User: How can a binder cover a helical surface where nonpolar side chains lie among charges that are costly to pull out of water? My target is UniProt Q553D3, and my design is a 105-residue minibinder.

Target: NRFKSVNELYSTELSYLNSLLILRDFYFIPMEVEARVTKLFKSEEINKVFSNLKSILQISTEITHLLEERLSVSPVKIGDIFVKFAPIFKIYVEYVNNFDKVAPQLKAMTENPQSKKFFSEQRNKSRVATDINSLLIMPVQRCPRYELLLREILKHTQEDHVEFKNIKSAYESIKDINKYINDR

Starting binder: GSFKLVETTVDGIRVEVTYDGNKLFIVITVEGLTPEEAKEIAERLKELAEELAKKLGLEVWIMVEIMNGRVRIFVFVEGDSPEKLREFAERVIEEARKLAEKLGK

Advisor: It has to balance burial against charge pairing, here using the face of a sheet. All structures and binding effects I describe come from computational prediction, not laboratory measurement.

User: Binder Met67, on strand 4, grazes target Glu69 and Val73. Is binding better after changing methionine 67 to tyrosine, or not?

Advisor: Not. It's predicted to be worse, so methionine stays. No reliable pose emerges, leaving the cause unclear.

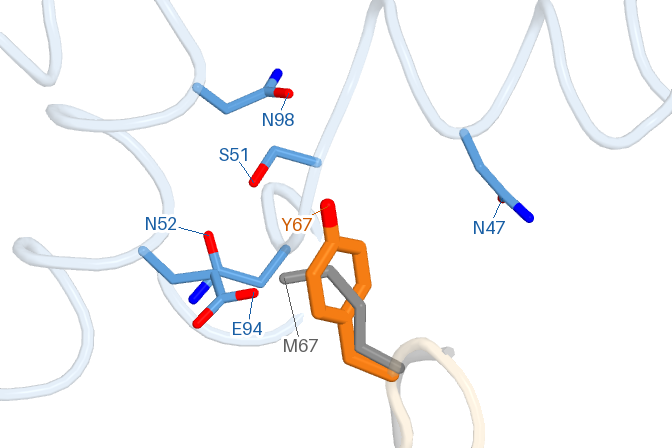
Methionine 67 (gray, overlaid on the mutant pose) to tyrosine (orange), with target Asn52, Glu94 and Asn98 (blue). Only one of the repeated predictions is pictured each time, with dashes for its possible hydrogen bonds; a bond that most other predictions lack is treated as absent in the text.

User: Quick sanity check on methionine 67 to phenylalanine, at that same light contact: gain, loss, or wash?

Advisor: A predicted gain, and this mutant becomes the parent sequence. The ring rests against target Glu69 and Val73, probably covering them more fully. Tyrosine differs only by a hydroxyl, suggesting that polarity is unwelcome here.

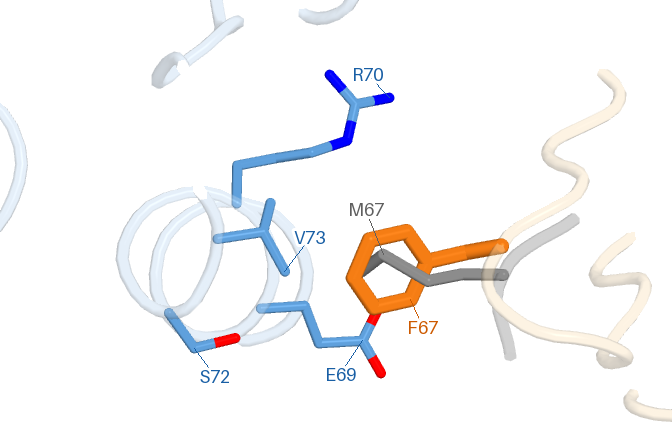
Methionine 67 to phenylalanine, with target Glu69 and Val73.

User: Does changing that ring, phenylalanine 67 to histidine, favour binding or disfavour it?

Advisor: It strongly disfavours predicted binding, and no dependable pose is found. A smaller, polar ring presumably suits target Val73 poorly.

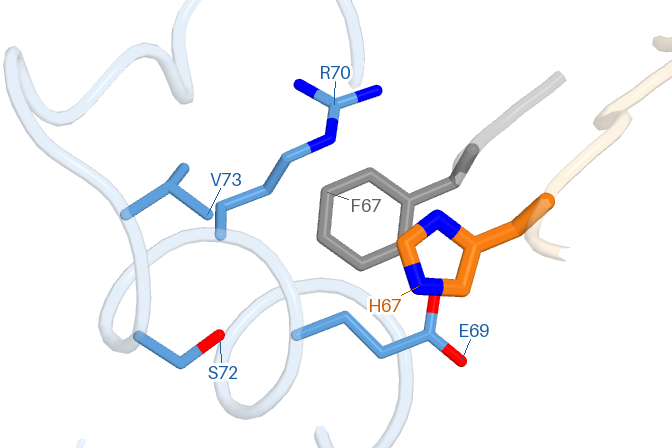
Phenylalanine 67 to histidine, with target Glu69 and Val73.

User: Binder Arg72, on strand 5, pairs with target Glu62 and hydrogen-bonds to His65. In what direction, if any, would arginine 72 to glutamine move binding?

Advisor: Sharply downward in the prediction, with placement uncertain. Shorter, neutral glutamine cannot form the salt bridge, a likely cause.

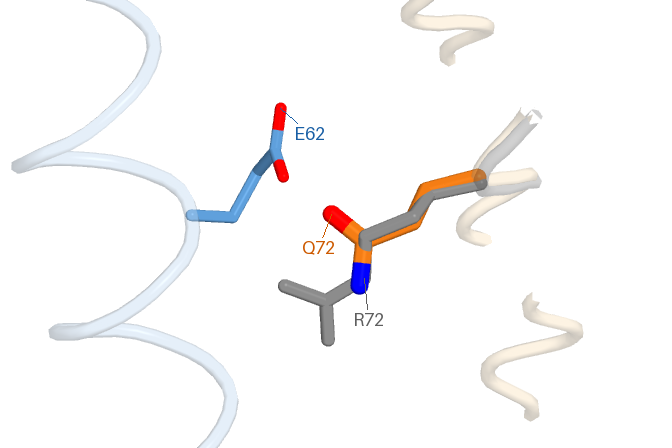
Arginine 72 to glutamine, parent overlaid, with target Glu62.

User: Binder Lys23, on strand 3, touches target Ile91 and pairs with Glu94. Could you check whether lysine 23 to glutamine gives the target a stronger partner?

Advisor: No, an equivalent one as modelled, so lysine stays. Glutamine keeps the Ile91 contact and hydrogen-bonds to target Asn52, Ser55 and Glu94, while binder Glu59 pairs with target Lys90. These may offset the lost salt bridge.

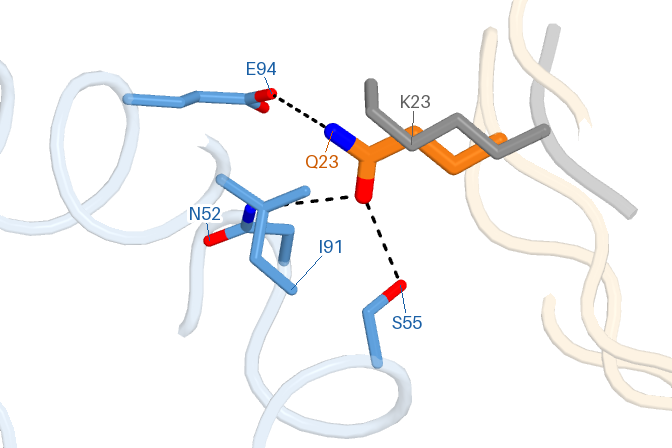
Lysine 23 to glutamine, with target Asn52, Ser55, Ile91 and Glu94.

User: Binder Glu65, on strand 4, touches target Leu66 and pairs with target Arg70, but sits near the target's negative Asp80. Does glutamate 65 to glutamine make a stronger binder or a weaker one?

Advisor: A much weaker one is predicted, without a trustworthy pose. Losing the salt bridge apparently outweighs any relief from repulsion.

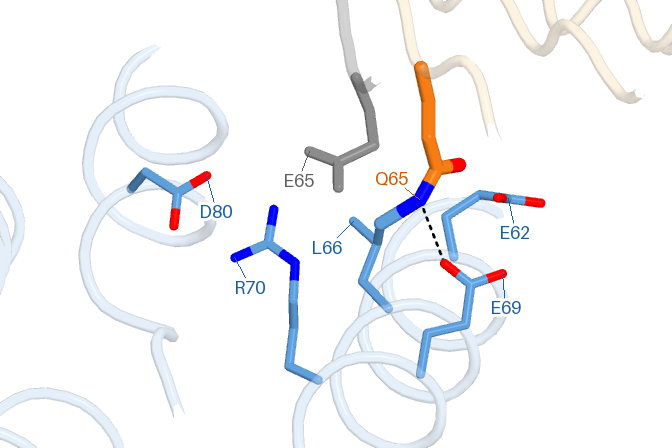
Glutamate 65 to glutamine, with target Leu66, Arg70 and Asp80.

User: Back at the contact with target Ile91 and Glu94, is binding better after lysine 23 to arginine, or not?

Advisor: Better, yes, by prediction, and this becomes the parent sequence. Both contacts persist, so they don't explain the gain. Arginine's broader charged group may meet the glutamate more comfortably.

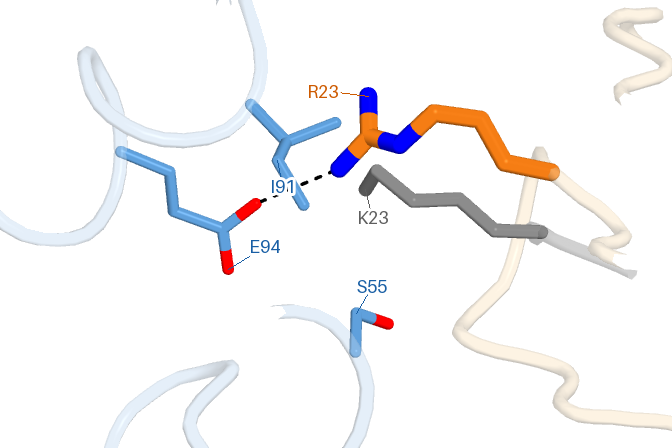
Lysine 23 to arginine, with target Ser55, Ile91 and Glu94.

User: The binder's own Arg70, on strand 5, forms a salt bridge with target Glu69. Arginine 70 to glycine: gain, loss, or wash?

Advisor: A large computed loss, with no convincing placement. Glycine removes the charge pair and may also loosen the strand.

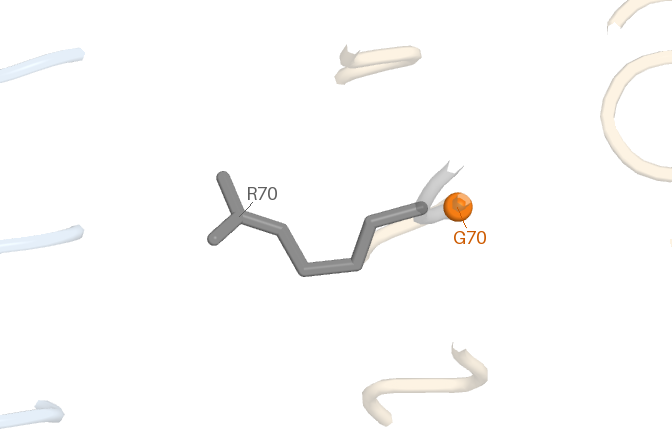
Binder arginine 70 to glycine, parent overlaid, with no target residue close enough to draw.

User: Binder Glu65 still contacts target Leu66 and Arg70, with the like-charged target Glu69 nearby. Does glutamate 65 to arginine favour binding or disfavour it?

Advisor: It heavily disfavours modelled binding, leaving the pose unresolved. Together with the glutamine mutant, this suggests that target Arg70 needs a negative partner.

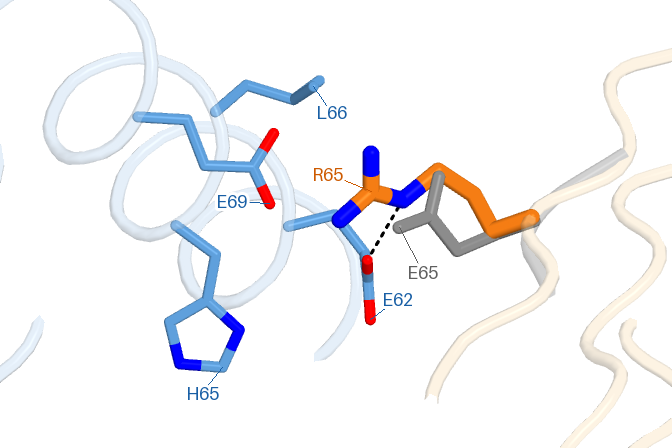
Glutamate 65 to arginine, parent overlaid, with target Glu62, His65, Leu66 and Glu69.

User: Binder Phe67 lies against target Glu69 and Val73. Which way, if any, would phenylalanine 67 to arginine move binding?

Advisor: Far downward, the prediction says. Arginine forms a salt bridge with Glu69 and hydrogen-bonds to its backbone, but loses Val73 and approaches target Arg70. Lost nonpolar packing and repulsion plausibly cost more than the new bonds repay.

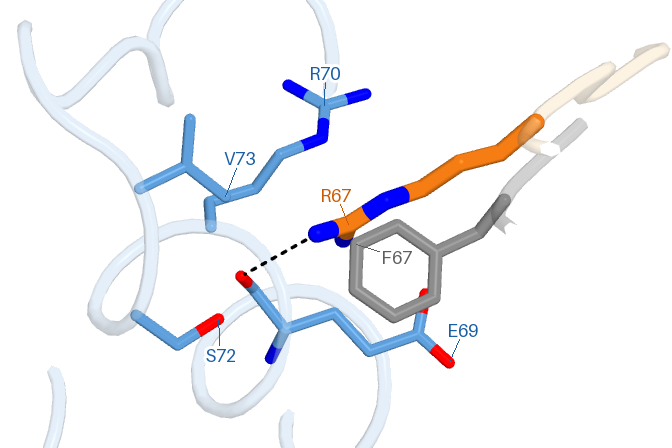
Phenylalanine 67 to arginine, with target Glu69, Arg70 and Val73.

User: Binder Met63, on strand 4, touches target Lys84 and Phe85; binder Met76's position, on strand 5, currently holds phenylalanine against target Ile88 and Ile91. Do methionine 63 to phenylalanine and phenylalanine 76 to methionine together give the target a stronger partner?

Advisor: Yes, a far stronger predicted partner, and the new parent sequence. Phe63 keeps the old contacts and adds target Leu66 and Ile81, while Met76 touches only Ile88. Binder Asp20 and Arg23 gain hydrogen bonds to target Ser55, though Arg23 loses its Glu94 salt bridge. Filling the nonpolar patch may be what helps, but neither substitution can be credited alone.

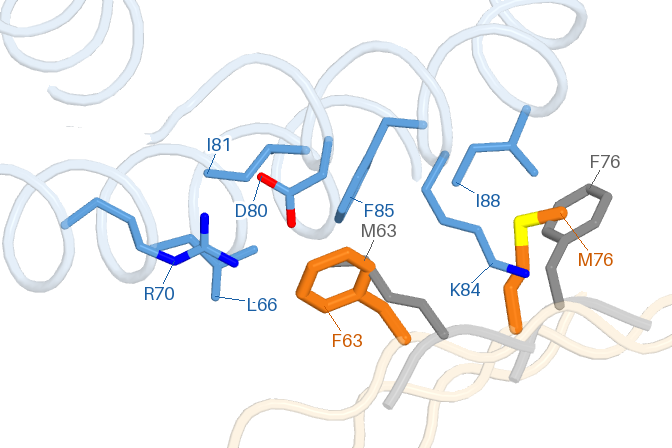
Methionine 63 to phenylalanine and phenylalanine 76 to methionine, with target Leu66, Ile81, Lys84, Phe85 and Ile88.

User: Binder Ser2, in a loop, brushes target Lys54, and binder Phe74, on strand 5, rests on target Glu62 and Phe85. With serine 2 to aspartate and phenylalanine 74 to threonine, is the mutant stronger than the parent sequence, or weaker?

Advisor: Much weaker as computed. The pose changes: Asp2 has no lasting contact, and Thr74 only skims target Ile88 and Ile91. Losing the ring's bulk could explain it, but the two effects aren't separated.

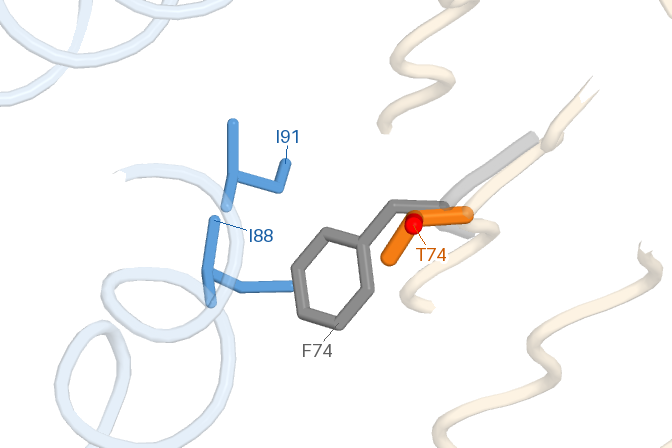
Phenylalanine 74 to threonine, parent overlaid, with target Ile88 and Ile91.

User: Binder Phe3, in a loop, leans on target Lys54. Is binding better after phenylalanine 3 to tryptophan, or not?

Advisor: Not better; predicted binding is about unchanged, so phenylalanine stays. Tryptophan also reaches target Arg24, Phe28, Leu53 and Leu57, and the contacts don't explain why that brings no benefit.

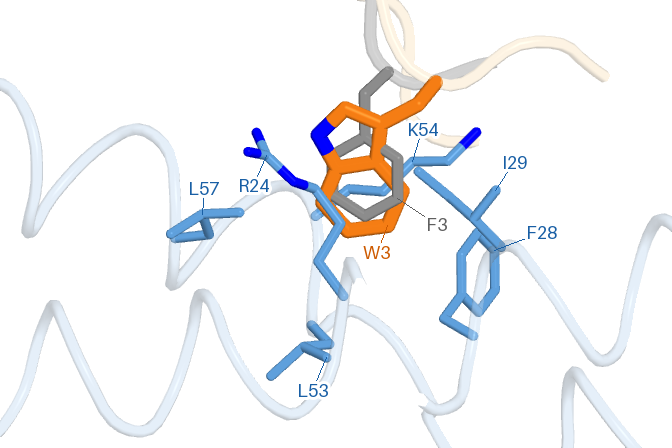
Phenylalanine 3 to tryptophan, with target Arg24, Phe28, Leu53, Lys54 and Leu57.

User: Binder Arg72 now lies along target His65 and Glu62, pairing with the latter. Arginine 72 to asparagine: gain, loss, or wash?

Advisor: A large predicted loss. The binder sits differently, with Asn72 just grazing target Ile91. As with glutamine, the missing charge and reach probably matter.

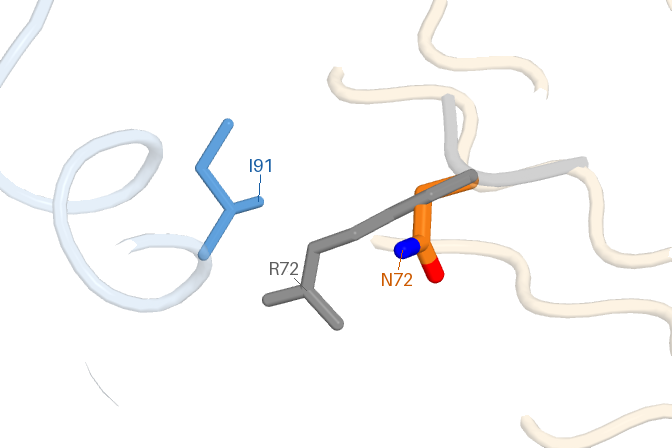
Arginine 72 to asparagine, parent overlaid, with target Ile91.

User: Which design ranks best overall?

Advisor: The one combining lysine 23 to arginine, methionine 63 to phenylalanine, methionine 67 to phenylalanine and phenylalanine 76 to methionine. It is predicted to bind far better than the start, with a confidently modelled interface.

Final binder: GSFKLVETTVDGIRVEVTYDGNRLFIVITVEGLTPEEAKEIAERLKELAEELAKKLGLEVWIFVEIFNGRVRIFVMVEGDSPEKLREFAERVIEEARKLAEKLGK

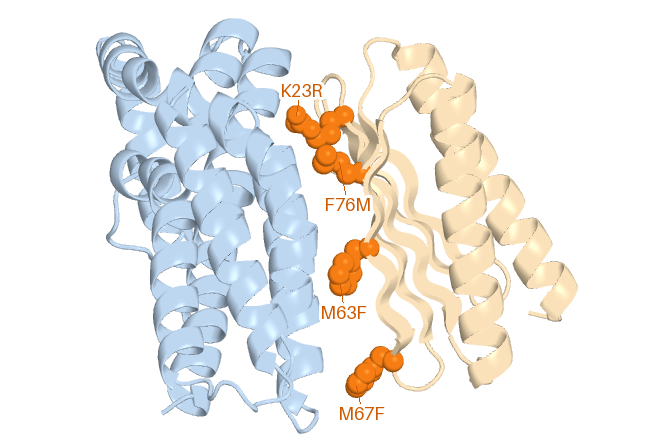
The final complex, target pale blue and binder pale orange, with side chains that differ from the start as orange spheres.

User: What does this target want from a binder?

Advisor: The predictions favour a nonpolar sheet face bordered by matched charges. Binder Trp61, Phe63, Phe74 and Met76 together cover target Leu66, Ile81, Lys84, Phe85 and Ile88, with Phe63 and Met76 supported only as a pair. Position 67 does best with phenylalanine against target Val73.

Around that patch, they favour binder arginines at 70 and 72 for target Glu69 and Glu62, glutamate at 65 for target Arg70, and arginine at 23 beside target Ser55 and Ile91. They argue against polar side chains at 67, removing the charges at 65, 70 or 72, and possibly shrinking 74. Extra contacts alone, as with tryptophan at 3, need not improve predicted binding.